# A helical minibinder against a putative NTP pyrophosphohydrolase

The starting design is a 94-residue helical minibinder that rests its second, third and fourth helices against a putative NTP pyrophosphohydrolase from Rhizobiaceae.

Target sequence: MRGSAANQVGAICFRANPDGILEVLLITTRETHRWTIPKGWPIHGLQPHEVAQREAWEEAGVKGKAKKKPYVYYTYLKRAKNNRSIQCVVEVHLLRVKKVRFTFPECRERVLAWLPPTEASSRVPERELKSLISGLAAKFSSGETGK

Starting binder sequence: LKEEIKKLMKEFQKKLKEFRKVLEKFKKEGGKSPKLIKELKKLFKELEKMAEKLQELFSVAPELLLHDPEIQETYHSIQQQAGQAENVIEEIEQ

Computed backbone of the complex, before any changes:
Amino acid sequence: MRGSAANQVGAICFRANPDGILEVLLITTRETHRWTIPKGWPIHGLQPHEVAQREAWEEAGVKGKAKKKPYVYYTYLKRAKNNRSIQCVVEVHLLRVKKVRFTFPECRERVLAWLPPTEASSRVPERELKSLISGLAAKFSSGETGK
Amino acid sequence: LKEEIKKLMKEFQKKLKEFRKVLEKFKKEGGKSPKLIKELKKLFKELEKMAEKLQELFSVAPELLLHDPEIQETYHSIQQQAGQAENVIEEIEQ
């Protein structure tokens, strides 16, 4: 149905590399191979942060703990099958990475990149997503190690 | 870049073969040898480092996975075998 925004849930998967530098995860979309964060539609019976954890696992092989409270929301235009665009709102949850696996449900369809926030921001095409990713360094600096 | 990926994939396949040989010996010796457990874990850590390098290379040129069937097939085989090695390590660590 057109005329209303569609709702998705996304995960910003973050970790520290061995040098203690923050990295966030990007994946390629399946059909257009653009860089984005793991995200998907709501799942009946799961809370949004549980959806974020599920999508991180299915799309990227990431196991970790997603914060229950949403971090931010961003919007983007998704190209529909008839060349029309649908506005999608993505509820974003921060997910602290605990483990990354070699095989996962979509491992044959996705390319992954672990990048510092500034480099990750430069790769995503959506302006709102760029902005929230580039702000991650400041967020973690201000309350970081414990929060 | 394409040649660097192919070279690294060949090195990965060799390390996977080495892992499997040590695993066969581990099983033949009853699945208890602390020395062989240590060697399996060391080999797996090397596999993880190679996977990180491959991931970095593909992130710079993802279209190589998209448009080169030989690279696709080889990489998917590597992922499957690495996943099997990962399962072995999980079983040992439980």
């Amino acid at each position: 149905m057109r005329g209303s925004a569609a709702n998705q849930v996304g995960a910003i998967c973050f970790r520290a590399n061995p040098d203690g530098i923050l990295e966030v995860l990007l994946i390629t979309t399946r059909e257009t191979h653009r860089w984005t964060i793991p995200k998907g539609w709501p799942i009946h019976g799961l809370q949004p942060h549980e959806v974020a954890q599920r999508e991180a696992w299915e799309e990227a092989g990431v196991k970790g703990k997603a914060k229950k409270k949403p971090y931010v929301y961003y919007t983007y235009l998704k190209r529909a099958k008839n060349n029309r665009s649908i506005q999608c709102v993505v509820e974003v949850h921060l997910l602290r990475v605990k483990k990354v696996r070699f095989t996962f449900p979509e491992c044959r369809e996705r390319v992954l990149a672990w990048l510092p926030p500034t480099e990750a921001s430069s790769r995503v095409p959506e302006r709102e997503l760029k902005s929230l990713i580039s702000g991650l360094a400041a967020k973690f600096s201000s309350g970081e190690t414990g929060k | 870049l394409k040649e660097e990926i192919k070279k690294l994939m060949k090195e990965f396949q060799k390390k996977l073969k080495e892992f499997r040989k040590v695993l066969e010996k581990f099983k033949k010796e009853g699945g208890k040898s602390p020395k062989l457990i240590k060697e399996l874990k060391k080999l797996f850590k090397e596999l993880e480092k190679m996977a990180e390098k491959l991931q970095e290379l593909f992130s710079v040129a993802p279209e190589l996975l998209l448009h080169d069937p030989e690279i696709q097939e080889t990489y998917h085989s590597i992922q499957q075998q690495a996943g099997q090695a990962e399962n072995v390590i999980e079983e040992i660590e439980q």

The binder's Phe44, Ala51, Ala82 and Glu86 gather around Phe102 in a target loop, while its Glu86 and Glu90 form salt bridges to the basic pair of Lys99 and Arg101. Further along, binder residues Gln55, Ser59, Pro62 and Leu66 lie across target strands carrying His33, Trp35 and Val111 to Ala113.

Nothing here was measured: all structures and effects on binding are a model's predictions. Each candidate is made from the best design so far and compared with it, and its substitutions are carried forward only if it comes out ahead.

## The Phe102 loop and the neighboring strands

E52T+Q80D is expected to leave affinity about the same. Binder position 52 has no lasting contact with either side chain. Gln80 only grazes the target's Thr103, whereas Asp80 forms a salt bridge with its Arg108, yet the added charge pair brings no evident net benefit.

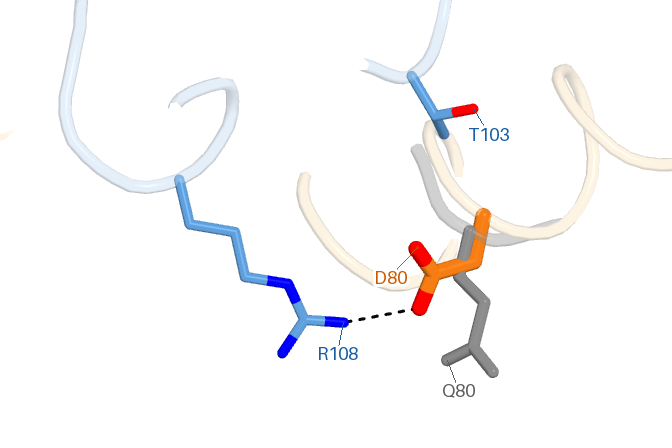
Q80D beside target Thr103 and Arg108, with the old side chain gray, the new one orange and target residues blue. Throughout, dashed lines are the polar contacts of just the one model drawn; only those that persist from model to model count as bonds in the text.

Q79K+E86S is expected to reduce affinity sharply. Lys79 gains a hydrogen bond to the backbone of target Phe102, which Gln79 only brushed. Ser86 still touches Phe102, but gives up the glutamate's bond to that backbone and its salt bridge to target Arg101, probably the greater loss.

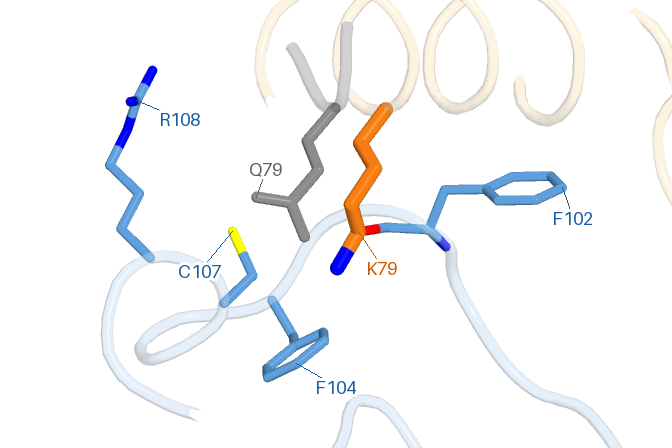
Q79K with target Phe102, Phe104, Cys107 and Arg108.

With Q55Y+S59I+L66E+Q80L, predicted affinity falls steeply, and the binder cannot be placed reliably. Ser59 had nestled against the target's Trp35 and Ala113, where branched isoleucine may not fit. Glu66 also puts a charge where leucine met target His33, so no single cause stands out.

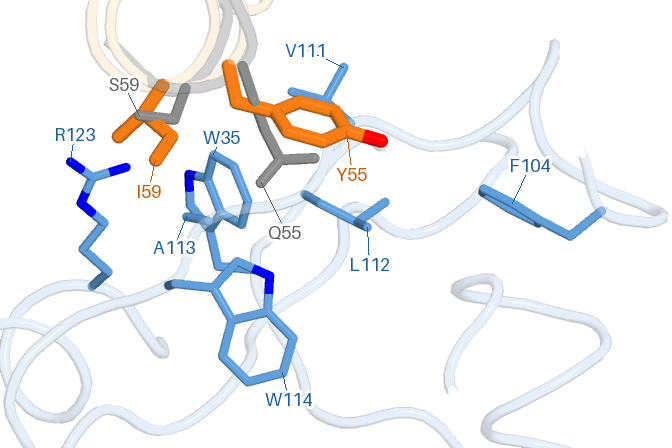
S59I and Q55Y laid onto the earlier design's pose, near target Trp35, Val111 to Trp114 and Arg123.

A large drop in affinity is also expected for F44L+S59E, again without a dependable pose. Leucine removes an aromatic partner of target Phe102, and glutamate brings length and charge to the spot Ser59 occupied. Either could be responsible.

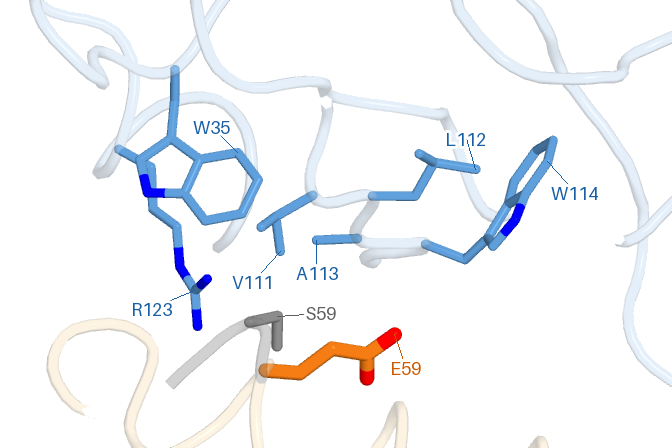
S59E with target Trp35, Val111 to Trp114 and Arg123.

F12L+H76R is expected to reduce affinity. Binder position 12 stays clear of the target. Arg76 lies against the target's Arg108, as the histidine did, but now brings a positive charge close to it, and repulsion is a reasonable explanation.

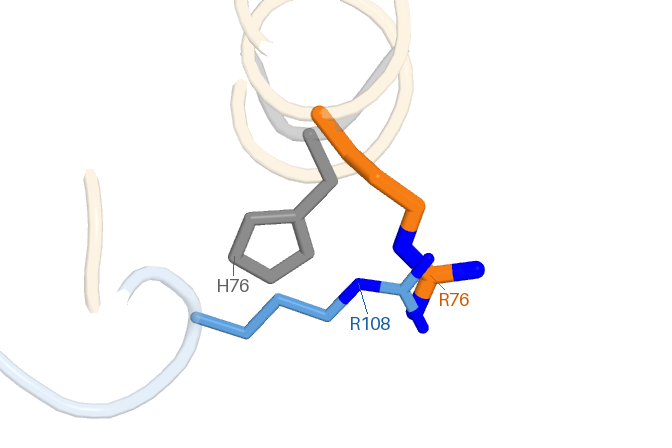
H76R beside target Arg108.

For E86I+N87Y, the model predicts much weaker binding. Ile86 touches the target's Phe102 and Thr103 but cannot replace the glutamate's polar bonds, and Tyr87 loses the asparagine's hydrogen bond to target Arg101. The salt bridge from binder Glu90 to target Lys99 goes too. New hydrogen bonds from binder Gln79 to the loop apparently do not compensate.

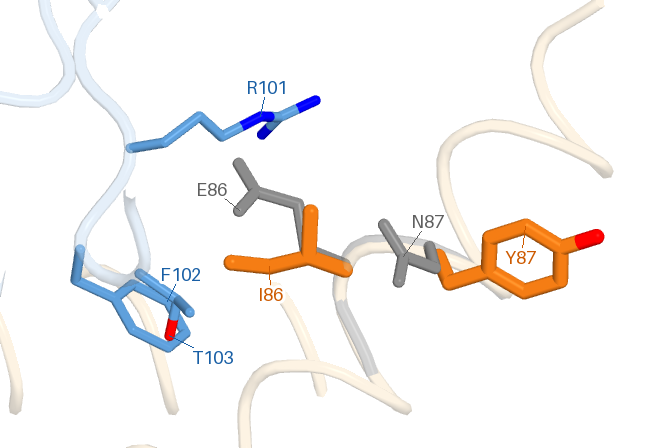
E86I and N87Y near target Arg101, Phe102 and Thr103, with the old binder laid onto the new pose.

## The aromatic and backbone contacts

A51F+L66F is expected to enhance affinity, and becomes the best design so far. Phe51 offers target Phe102 a whole ring in place of a methyl group. Leu66 reached only the target's His33, whereas Phe66 also covers Thr28 and Val111. Binder Gln79 gains a hydrogen bond to the Phe102 backbone, though Gln55 leaves target Leu112. Broader nonpolar contact probably explains the gain, but the two rings' shares cannot be separated.

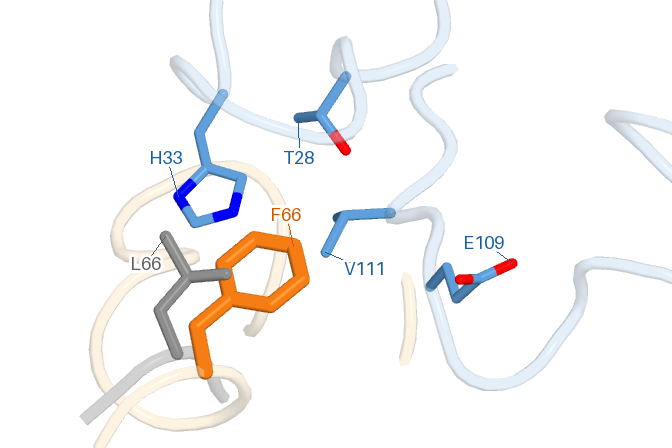
L66F with target Thr28, His33, Glu109 and Val111.

E52D+Q79V lowers the expected affinity. In the best design so far, Glu52 forms a salt bridge with target Arg15, which the shorter aspartate does not keep. Val79 has no side-chain donor for the target's Phe102 backbone and only skims the loop. Both positions seem to need reach.

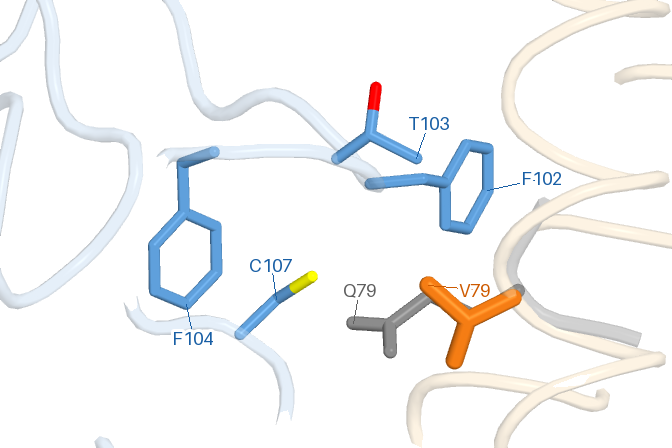
Q79V with target Phe102, Thr103, Phe104 and Cys107.

F58T+S59D+Q79L+E86N is expected to reduce affinity greatly, and its placement is uncertain. Phe58 had little contact with the target, but the other substitutions put a charge beside target Ala113, remove the hydrogen-bond donor at binder position 79 and neutralize binder Glu86. Any of these could contribute.

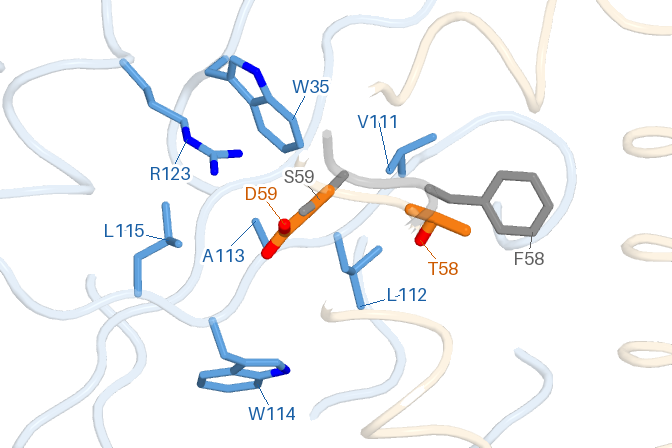
S59D and F58T near target Trp35, Val111 to Leu115 and Arg123.

Predicted affinity rises with S59A+L65Y+Q79R+E90D, and all four substitutions are carried forward. Ala59 fits against the target's Trp35 and Ala113 and keeps the hydrogen bond to Arg123, which uses the binder's backbone and needs no serine hydroxyl. Leu65 hardly reached target Val111, whereas Tyr65 lies against both Val111 and Arg108 and hydrogen-bonds to the latter's backbone. Arg79 preserves the glutamine's loop contacts, and Asp90 keeps the salt bridge to target Arg101 while losing Lys99. Tyrosine adds the most visible contact, though it is not tested alone.

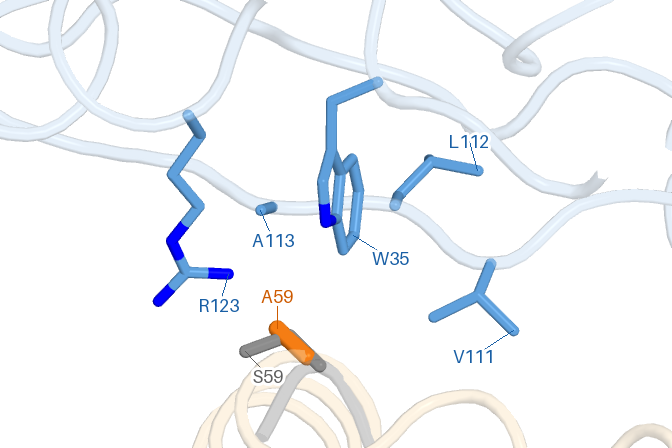
S59A with target Trp35, Val111, Leu112, Ala113 and Arg123.

F51R+P62G is expected to weaken binding. Arg51 still touches target Phe102 and adds a hydrogen bond to the backbone of Val100. Gly62, however, loses the proline's contacts with the target's Thr28, Trp35 and Val111, and may also loosen the binder's third helix.

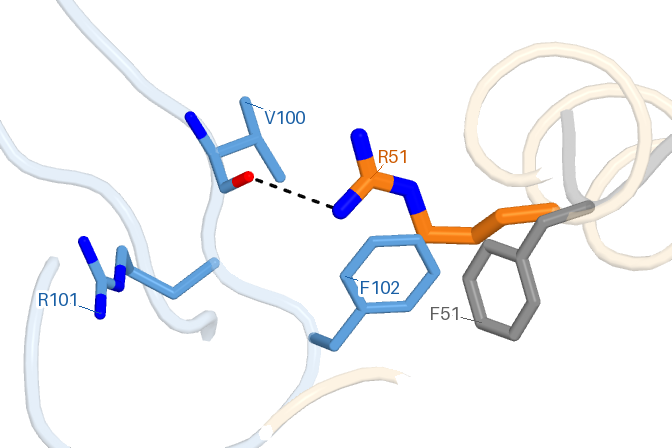
F51R with target Val100, Arg101 and Phe102.

## The fourth helix and the basic edge of the loop

Lower affinity is expected for F44Y+R79E+A82L+E86Q. Leu82 maintains contact with target Phe102, but Tyr44 and Glu79 only brush it, and the arginine's bond to its backbone is gone. Gln86 hydrogen-bonds to the target's Val100 backbone and Arg101, yet cannot form the glutamate's salt bridges to Lys99 and Arg101. Matching the shape of glutamate may not be enough.

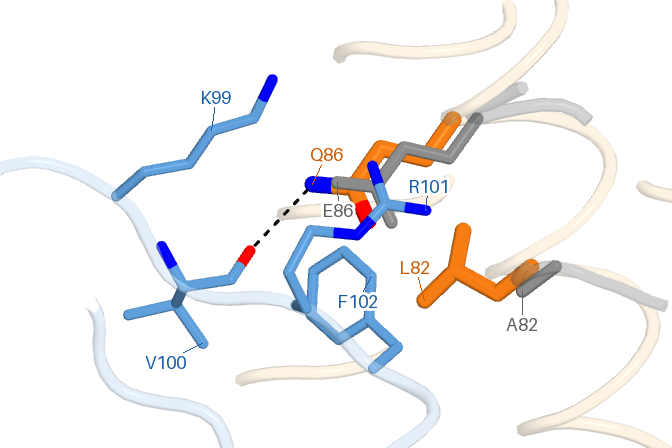
E86Q and A82L with target Lys99, Val100, Arg101 and Phe102.

F58P+E86F brings a large predicted loss of affinity, with no trustworthy pose. Phe58 only grazed target Val111, but proline could distort the binder's second helix. Phe86, meanwhile, offers no charge to the target's Lys99 and Arg101.

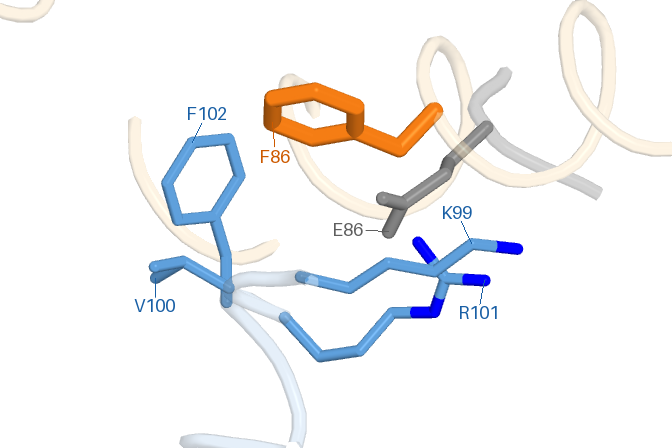
E86F with target Lys99, Val100, Arg101 and Phe102.

F51Q+E86L is expected to reduce affinity. Both new side chains still touch target Phe102, but Gln51 lacks the ring and Leu86 makes none of the glutamate's polar bonds. Binder Arg79 also moves its hydrogen bond from the target's Phe102 backbone to that of Cys107. Simply touching the loop appears insufficient.

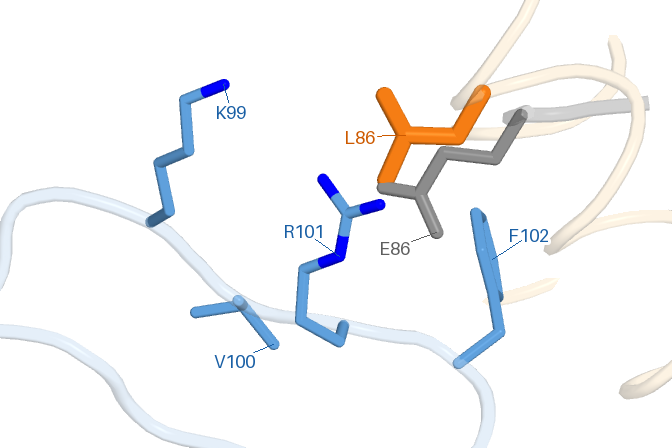
E86L with target Lys99, Val100, Arg101 and Phe102.

F51M+A59W+Q80H+A82K should bind far more weakly, according to the model, and it adopts a different pose. Met51 and Lys82 leave target Phe102, the lysine pairing with target Glu109 but sitting near Arg30. Trp59 lands on the target's Trp41, Lys78, Ile86 and Cys88, plausibly because it cannot fit where alanine did.

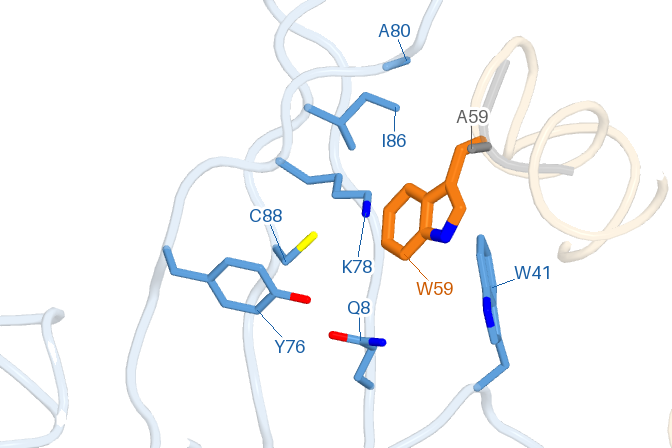
A59W near target Trp41, Lys78, Ile86 and Cys88, with the old binder laid onto the new pose.

R79L+E86L is expected to cut affinity severely. Both leucines stay against the target loop, but neither can hydrogen-bond to the Phe102 backbone, and the salt bridges from binder position 86 vanish. So do those from binder Glu52 to target Arg15 and binder Glu73 to target Arg108. The polar bonds to the loop may help seat the whole binder.

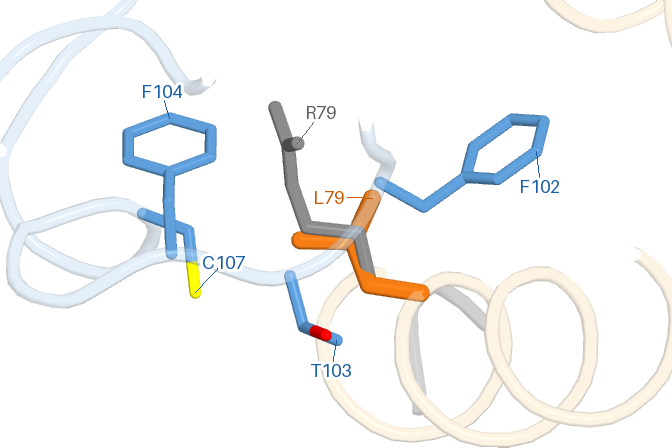
R79L with target Phe102, Thr103, Phe104 and Cys107.

## The surroundings of Arg108 and Val111

For E73R+R79K+A82Y+E86K, expected affinity is far lower and the pose is unresolved. Glu73 had paired with target Arg108, and Glu86 with target Lys99 and Arg101, so both charge reversals probably create repulsion. Tyr82 may also crowd target Phe102.

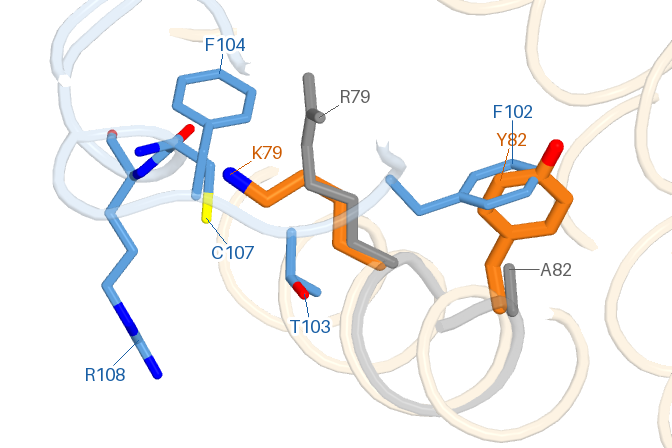
R79K and A82Y laid onto the earlier design's pose, near target Phe102 to Phe104, Cys107 and Arg108.

E52D+Y65D+F66W+E73K is expected to reduce affinity substantially, and the binder shifts on the target. Asp52 and Lys73 lose the salt bridges to target Arg15 and Arg108, and Asp65 makes none of the tyrosine's contacts. Trp66 keeps the target's Thr28 and Val111 but trades His33 and Glu109 for Trp35. The harm is probably spread over several positions.

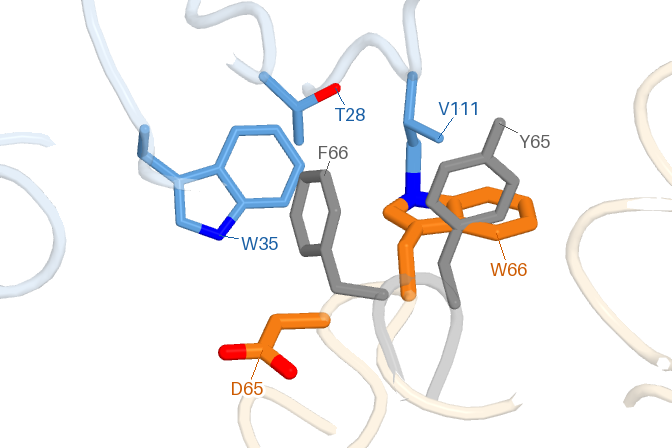
F66W and Y65D near target Thr28, Trp35 and Val111, with the old binder laid onto the new pose.

## What the target wants

The best design overall carries A51F+S59A+L65Y+L66F+Q79R+E90D. Its interface is modelled with confidence, and its predicted affinity is far above that of the starting design.

Final binder sequence: LKEEIKKLMKEFQKKLKEFRKVLEKFKKEGGKSPKLIKELKKLFKELEKMFEKLQELFAVAPELYFHDPEIQETYHSIRQQAGQAENVIDEIEQ

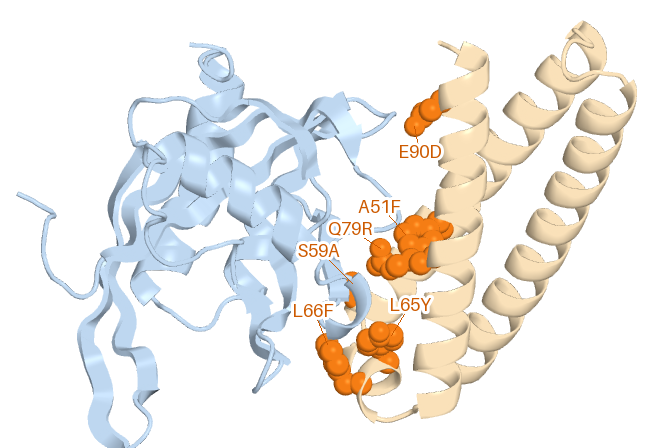
The final complex, with the target pale blue, the binder pale orange and side chains that differ from the start as orange spheres.

Because substitutions came in groups, preferences at single positions are inferences. Around target Phe102, the predictions favor nonpolar contact from binder Phe44, Phe51 and Ala82, with a long hydrogen-bond donor such as Arg79 reaching the loop backbone. They also favor acidic side chains at binder positions 86 and 90 for the target's Lys99 and Arg101, at 73 for Arg108 and at 52 for Arg15. Glu86 has the most consistent support, since every candidate that replaces it fares worse.

Over the target's strands, the predictions favor a small, neutral residue at binder position 59, proline at 62, and aromatic rings at 65 and 66 around target Val111. They disfavor bulk or charge at 59, positive charge facing the target's basic residues, and hydrophobic replacements that preserve contact with the Phe102 loop while giving up its polar bonds.